# Reading a minibinder interface on a viral glutaredoxin

The target is a viral glutaredoxin domain-containing protein. The binding site is a mostly helical surface beside its Cys-Pro-Phe-Cys motif.

Target sequence: MEHYTIYGKEACPFCDNSEAILSQRGKDFTYNQLDTHYTREEFFDFFSSKFDVVPRTFPQIILTTDIGDTYLGGFTELREHLNK

Starting minibinder, 66 residues: SLKNLSKGERKALAKILRKRYYEKRRKKYDKAIKEDPDNAERYRAGFAMFMELFAENPDFVLTIKF

The predicted pose of the binder on its target:
């Protein structure tokens, strides 16, 4: 099982590019939008508690497999991961 | 339906959809730059990356939902 979750916001070109590259590579993904699916407070609490990271930029991307959740980072890290 | 299209018809459709998607994204970021000029370079960099993604796989537009 391989599923990507994008945490993004409005007017975010690299959020849009993250959706595009995942679609291009035929990957399953969910797009969660700030102030629609989660709040800024939930965003900080989730990433800090689960991954021990402070999310300072958008997007933030999680890979879920049968082994569990992996924090990938933003668009650049996603593209590097997909290009391996 | 994409299944009922010939190879040539799918190629022609992809070209049309690439133009429409390009124009949609260009309009979106032109508006964003107008409304938020301090971040113009971020919007331009994002659009340049979008164009690079098209160059890598020109037919991916057939899999994107508008």
């Amino acid at each position: 099982m391989e599923h990507y979750t994008i945490y993004g916001k409005e007017a975010c070109p690299f959020c849009d590019n993250s959706e595009a590259i995942l679609s291009q590579r035929g990957k399953d993904f969910t797009y969660n939008q700030l102030d629609t699916h989660y709040t800024r407070e939930e965003f900080f609490d989730f990433f800090s508690s689960k991954f021990d990271v402070v999310p300072r930029t958008f997007p933030q991307i999680i890979l879920t497999t049968d082994i569990g959740d992996t924090y990938l980072g933003g668009f650049t890290e996603l593209r590097e991961h997909l290009n391996k | 339906s994409l299944k009922n299209l010939s190879k040539g018809e799918r190629k022609a459709l992809a070209k049309i959809l690439r133009k429409r998607y390009y124009e949609k994204r260009r309009k979106k970021y032109d508006k964003a730059i107008k409304e938020d000029p301090d971040n113009a370079e971020r919007y331009r960099a994002g659009f340049a990356m979008f164009m690079e993604l098209f160059a890598e796989n020109p037919d991916f537009v057939l899999t994107i939902k508008f």

All binding effects described here are estimated from modeled structures, and none has been tested experimentally.

Helix 1 of the binder faces target Pro13, Asp16 and Asn17. Helix 2 runs across target Phe14, Asn17, Ile21, Phe75 and Arg79, and the following loop and helix 3 reach target Gln24. Each design is compared with the parent sequence, the best so far, and its substitutions are kept only if it scores higher.

## Helix 2 and its flanks

Problem: What does M49F, in helix 2, do to binding?

Solution: Predicted affinity decreases sharply. Binder Met49 nestles among target Phe14, Asn17, Phe75 and Arg79, whereas the variant cannot be placed reliably. A rigid ring may fit poorly where methionine can flex, at least with these binder neighbors.

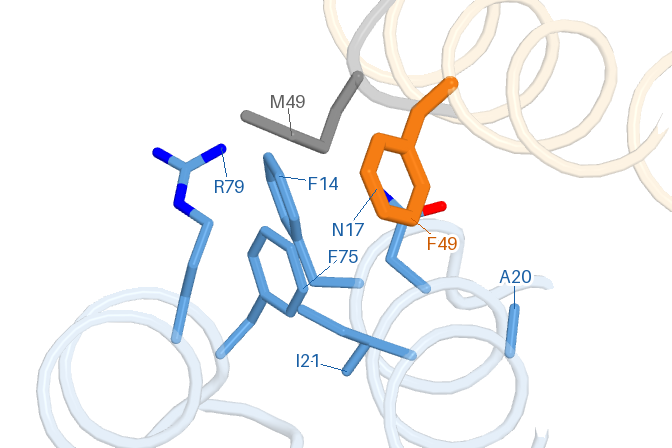
M49F is shown with the old side chain in gray, the new one in orange, and target residues including Phe14, Asn17, Phe75 and Arg79 in blue. Throughout, dashed lines are the polar contacts of just the one model drawn; the text counts only contacts that most of the models share.

Problem: How does a design with K28N, R42K and N57R fare?

Solution: It scores far below the parent sequence, with no dependable bound arrangement. In the parent, Lys28 forms a salt bridge with target Asp16, Arg42 hydrogen-bonds to the backbone of target Phe58, and loop residue Asn57 rests on target Gln24. Disturbing any of these could contribute.

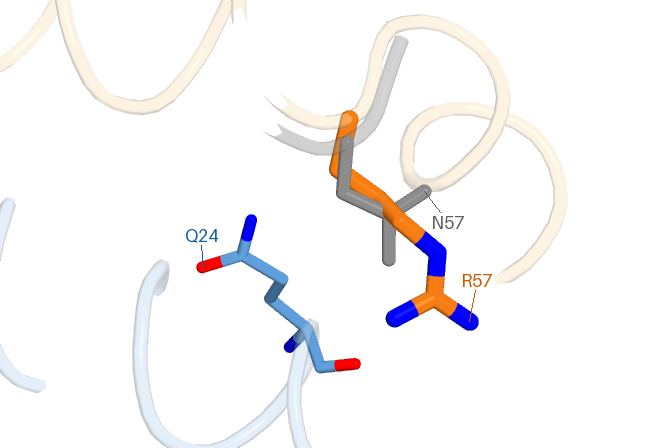
N57R is overlaid on the parent's pose beside target Gln24.

Problem: What follows from F54L in helix 2?

Solution: Predicted affinity increases, and Leu54 joins the parent sequence. Binder Phe54 has no persistent target contact and leucine only grazes target Gln24, so contacts hardly explain the gain. The smaller side chain may help the binder's own helices settle.

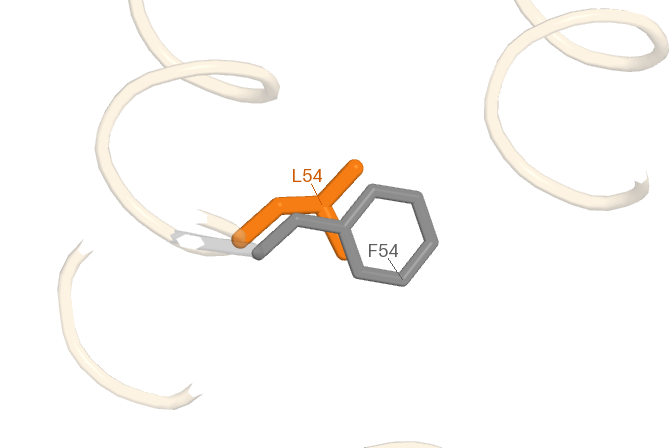
F54L is shown with no target residue near enough to draw.

Problem: What happens when K19E in helix 1 accompanies M49D and L53F in helix 2?

Solution: Computed binding goes down steeply, and the docking becomes uncertain. Binder Lys19 has no steady target partner, but Leu53 lies against target Asn17, Ile21 and Phe75, beside binder Met49. Burying aspartate's charge in this largely nonpolar patch is a plausible cause, though it is not tested alone.

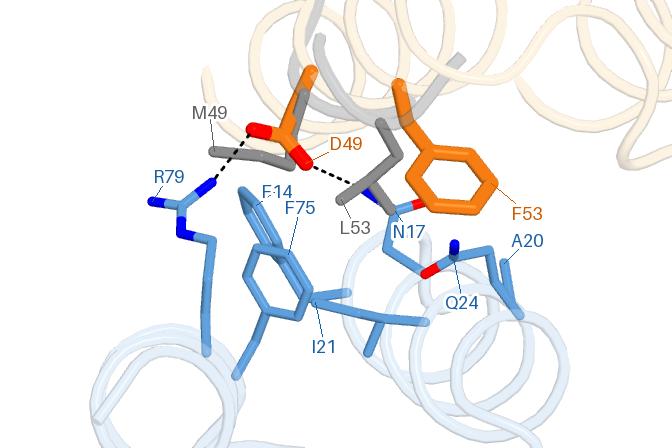
L53F and M49D appear with target Phe14, Asn17, Ile21, Phe75 and Arg79.

Problem: What is the effect of L53K with F66Y at the binder's C terminus?

Solution: The pair is predicted to impair binding severely, and no convincing complex emerges. Binder Phe66 makes no lasting target contact. Suspicion therefore falls on Lys53, which puts a charge where leucine meets the hydrophobic target residues Ile21 and Phe75.

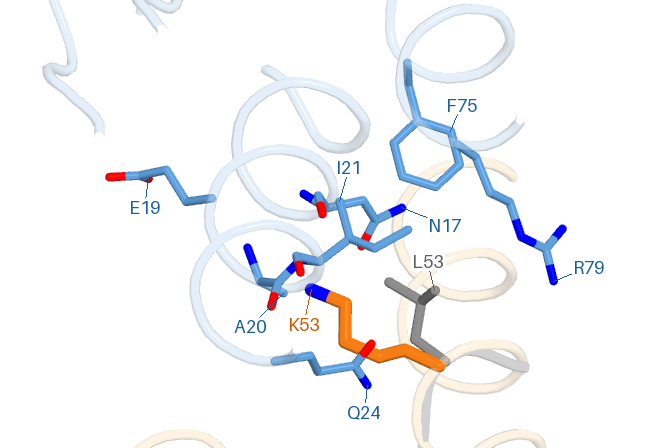
L53K is overlaid on the parent's pose near target Asn17, Ile21, Gln24 and Phe75.

Problem: How do D30N in helix 1, D38E in the next loop and L54F affect the design?

Solution: It is expected to be a much weaker binder, and its placement is unresolved. Neither binder aspartate steadily touches the target, and Leu54 only brushes target Gln24. Undoing F54L probably contributes, but the starting design docks with Phe54, so the contacts leave this collapse unexplained.

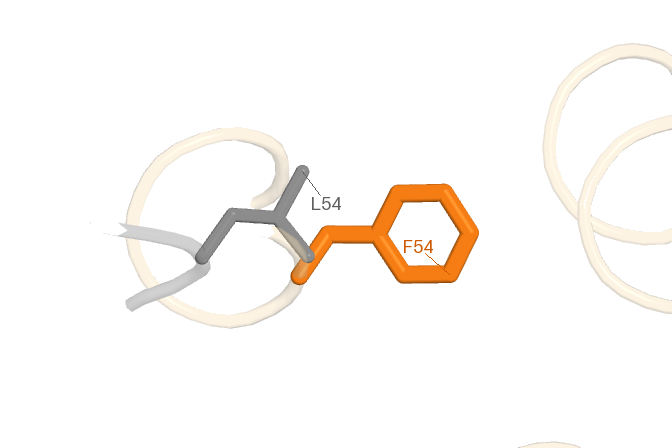
L54F is shown without any target residue in drawing range.

## The patch around target Ile21 and Phe75

Problem: What do M49F and L53F do together?

Solution: Computed binding goes up, and both substitutions are kept. Binder Phe49 retains methionine's contacts with target Asn17, Phe75 and Arg79 while trading Phe14 for Ile21. Binder Phe53 covers target Ala20, Ile21 and Gln24, giving up leucine's contacts with Asn17 and Phe75 and its backbone hydrogen bond to Gln24. Binder Phe60 also reaches target Ala20.

Better nonpolar packing seems to outweigh the loss of the salt bridges from binder Glu52 and Glu56 to target Arg79. Since M49F alone scores poorly in the starting design, its fit apparently depends on binder Phe53, Leu54 or both.

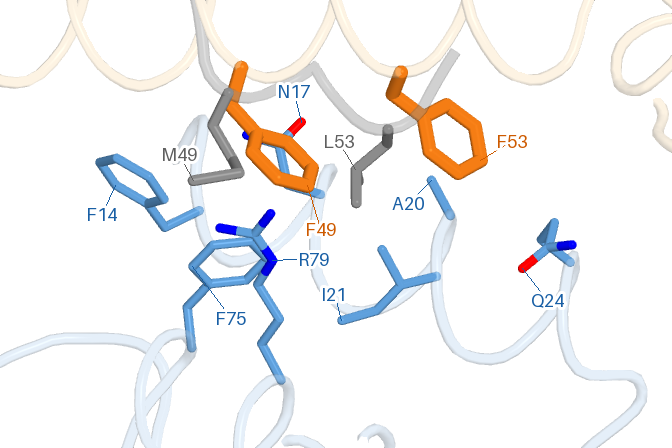
M49F and L53F appear with target Asn17, Ala20, Ile21, Gln24, Phe75 and Arg79.

Problem: How does F49E change predicted affinity?

Solution: It decreases greatly, leaving no trustworthy binding mode. Glutamate could in principle pair with target Arg79, but it replaces a ring that covers target Ile21 and Phe75. Stripping water from a carboxylate there probably costs too much.

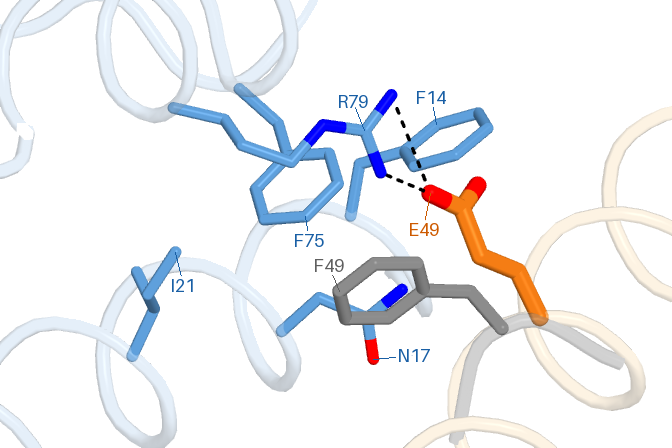
F49E is shown among target Phe14, Asn17, Ile21, Phe75 and Arg79.

## From target Pro13 along the helix to Gln24

Problem: What results from R42Y in helix 2 with K65S near the C terminus?

Solution: This design scores below the parent sequence. Binder Arg42 leans on target Phe14 and hydrogen-bonds to the backbone of target Phe58. Tyrosine keeps the former and adds target Pro13 but loses the hydrogen bond, and binder Ala45 leaves target Phe14. Binder position 65 has no regular target contact before or after.

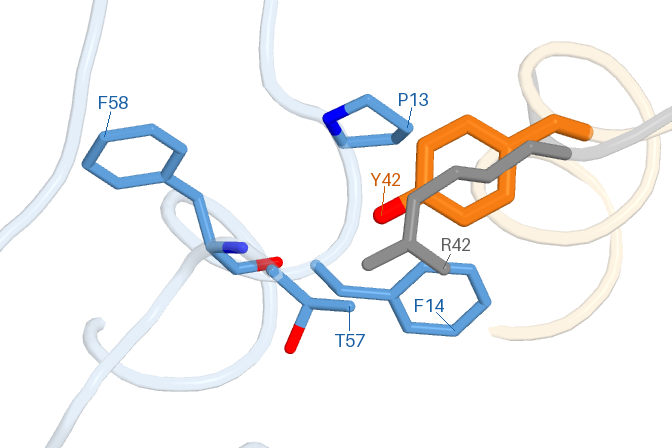
R42Y appears beside target Pro13, Phe14, Thr57 and Phe58.

Problem: How does the binder respond to R25A and Y29F in helix 1?

Solution: Computed binding goes down drastically, with no well-defined complex. Binder Arg25 hydrogen-bonds to target Asn17 and the Asp16 backbone, while binder Tyr29 rests on target Pro13 and hydrogen-bonds to Asp16. The substitutions remove the guanidinium and hydroxyl groups, suggesting that this polar network matters.

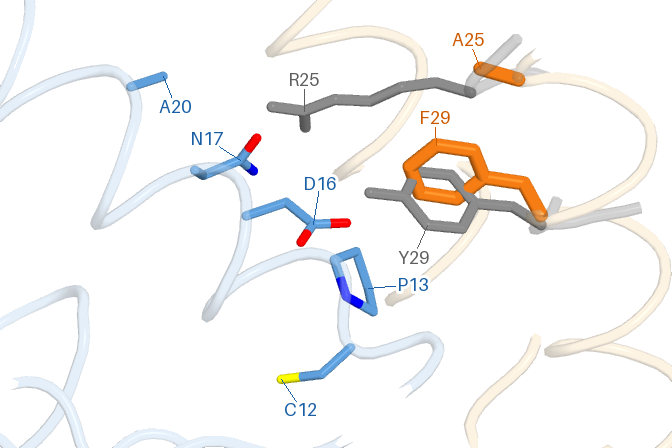
Y29F and R25A are overlaid on the parent's pose near target Pro13, Asp16 and Asn17.

Problem: What does F49H do alongside F60I in helix 3?

Solution: Predicted affinity decreases markedly. Binder His49 touches target Phe14 and Phe75 but loses Asn17, Ile21 and Arg79. Binder Phe60 spans target Ala20, Ser23 and Gln24, whereas isoleucine reaches only Gln24. Binder Arg25 also loses its bond to the target Asp16 backbone. Both smaller side chains appear to cover the surface less well.

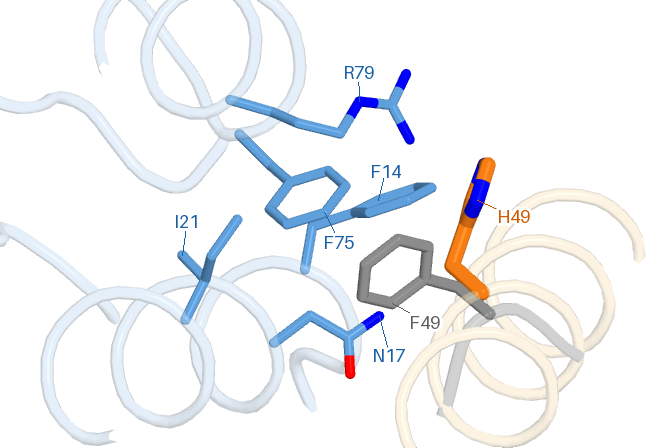
F49H is shown with target Phe14, Asn17, Ile21, Phe75 and Arg79.

Problem: Where do R25M and A32G, both in helix 1, leave the design?

Solution: It is expected to be a far weaker binder. Methionine cannot replace arginine's hydrogen bonds and merely skims target Asp16, while binder position 32 grazes target Ala11 either way. Contacts shift elsewhere: binder Tyr43 gains a hydrogen bond to target Lys9, but binder Phe49 leaves target Ile21. Lost polar anchoring is a likely cause, and glycine may also loosen the helix.

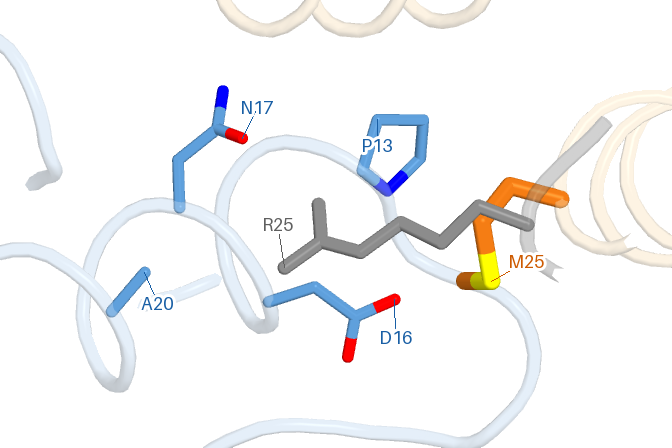
R25M appears with target Pro13, Asp16, Asn17 and Ala20.

Problem: What does K65S do by itself?

Solution: It is predicted to impair binding. Neither lysine nor serine in this terminal loop consistently meets the target, so the contacts offer no explanation.

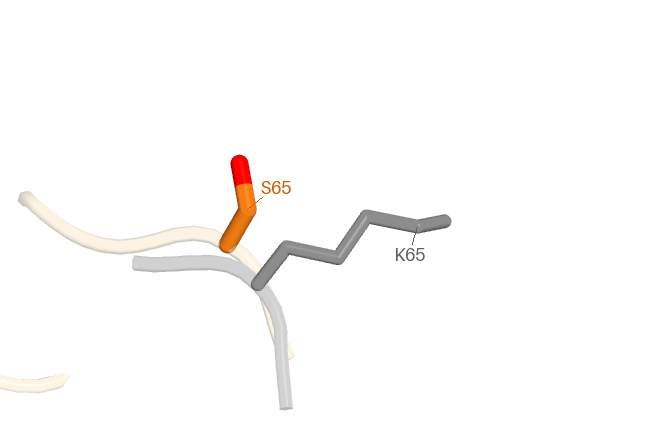
K65S is shown with no target residue close enough to include.

Problem: What does R42Y do by itself?

Solution: Computed binding goes down. Tyrosine again lies against target Pro13 and Phe14 and forfeits the hydrogen bond to the target Phe58 backbone. In this parent sequence, the extra packing seems not to repay that loss.

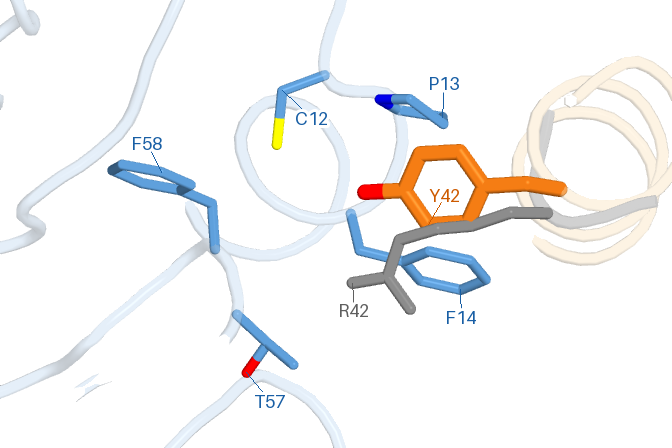
R42Y is shown near target Cys12, Pro13, Phe14, Thr57 and Phe58.

Problem: How does the combination of R25L and F49G compare?

Solution: It scores far below the parent sequence and finds no clear docking position. Leucine cannot supply arginine's hydrogen bonds to target Asp16 and Asn17, and glycine leaves no side chain against target Ile21 and Phe75. Either loss could be responsible.

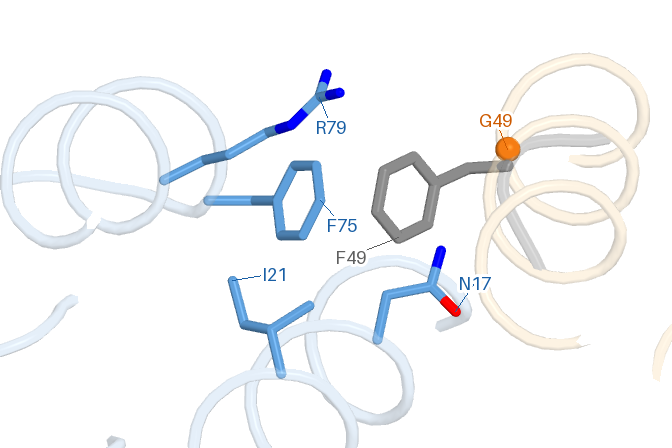
F49G is overlaid on the parent's pose beside target Asn17, Ile21, Phe75 and Arg79.

## Binder helices around target Phe14 and Asn17

Problem: What happens when Y21L and Y22L in helix 1 accompany R42Y?

Solution: The design is expected to be a stronger binder and becomes the parent sequence. Binder Tyr42 again trades arginine's hydrogen bond for packing across target Pro13 and Phe14, and binder Phe50 now meets target Ala20. Because R42Y alone scores lower, the leucine pair makes the difference. Neither position steadily contacts the target before or after, so the effect is presumably indirect, perhaps through helix packing.

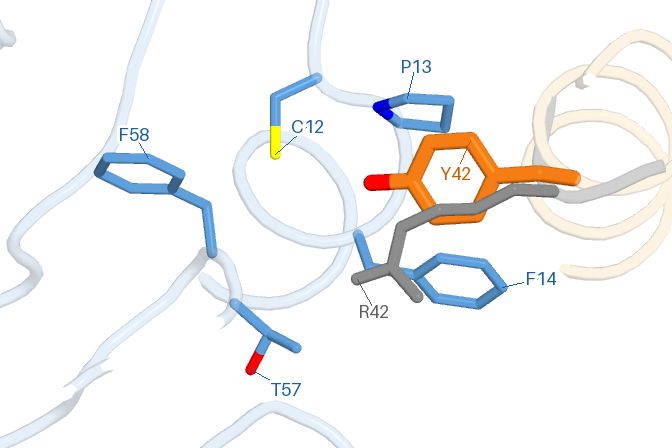
R42Y appears with target Cys12, Pro13, Phe14, Thr57 and Phe58.

Problem: What is the effect of Y42M and G46L in helix 2?

Solution: Predicted affinity decreases steeply, and the bound geometry becomes unreliable. Methionine removes the ring lying on target Pro13 and Phe14. The backbone of binder Gly46 comes close enough to hydrogen-bond with target Asn17, so a leucine there may push the helices apart.

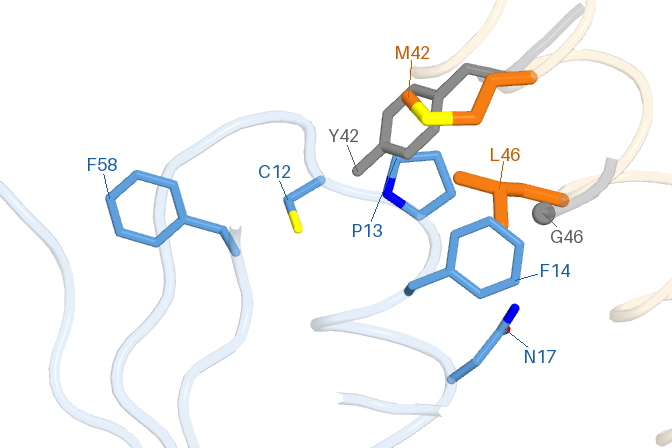
G46L and Y42M are overlaid on the parent's pose near target Pro13, Phe14 and Asn17.

Problem: How does F49H fare when paired with F60R?

Solution: The pair is predicted to impair binding greatly. Binder His49 touches target Phe75 and hydrogen-bonds to Arg79 but loses Asn17 and Ile21. Binder Arg60 keeps only target Gln24, which binder Asn57 no longer touches. The binder's tail gains contacts with target Ala20 and Ser23, yet these apparently cannot replace the phenylalanine packing.

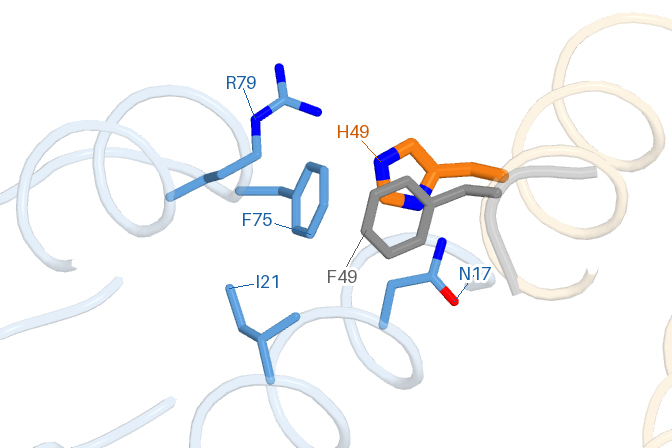
F49H is shown beside target Asn17, Ile21, Phe75 and Arg79.

Problem: What follows from K28R and Y29Q in helix 1 with F53M in helix 2?

Solution: Computed binding goes down sharply, with no credible placement on the target. Arginine preserves the charge that binder Lys28 offers target Asp16, but changes its geometry. The other substitutions remove rings resting on target Pro13 and on target Ala20, Ile21 and Gln24. Lost shape fit is plausible, though the three effects cannot be separated.

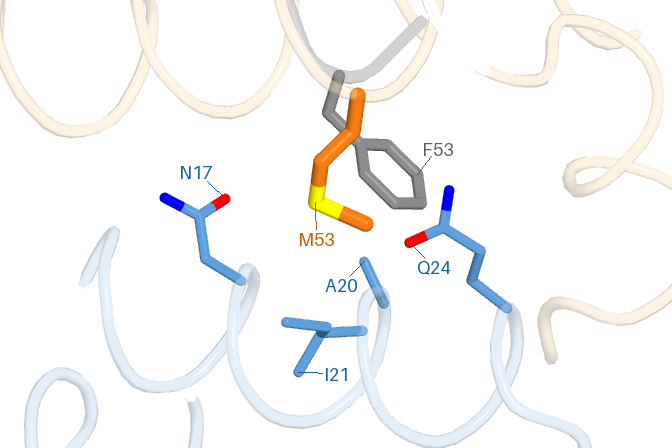
F53M appears with target Asn17, Ala20, Ile21 and Gln24.

## The whole interface

The best design carries Y21L, Y22L, R42Y, M49F, L53F and F54L. Its predicted affinity is far above that of the starting design, and its interface is modeled with confidence.

Final sequence: SLKNLSKGERKALAKILRKRLLEKRRKKYDKAIKEDPDNAEYYRAGFAFFMEFLAENPDFVLTIKF

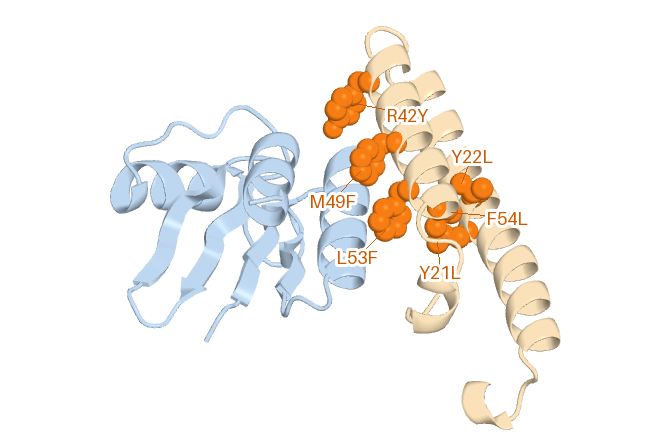
The final complex shows the target in pale blue and the binder in pale orange, with side chains that differ from the start as orange spheres.

The predictions favor a hydrophobic center, with binder Phe49 and Phe53 together covering target Ile21 and its surroundings, and binder Phe50 and Phe60 extending the cover over target Ala20. Beside it they favor a polar anchor on target Asp16 and Asn17, built from the hydrogen-bond donors of binder Arg25 and Tyr29 and the positive charge of Lys28. Binder Gly46 appears to allow a close approach to target Asn17.

Binder tyrosines 29, 42 and 43 surround target Pro13, although Tyr42 appears in an improved design only alongside binder Leu21 and Leu22. Those leucines, like Leu54, seem to help indirectly.

The predictions disfavor designs that put a charge at binder position 49 or 53, put histidine or glycine at 49, add bulk at 46, or strip the donors from helix 1, though most of this evidence comes from combined substitutions. They also favor judging each side chain with its neighbors, since a substitution that lowers predicted affinity alone can belong to a combination that raises it.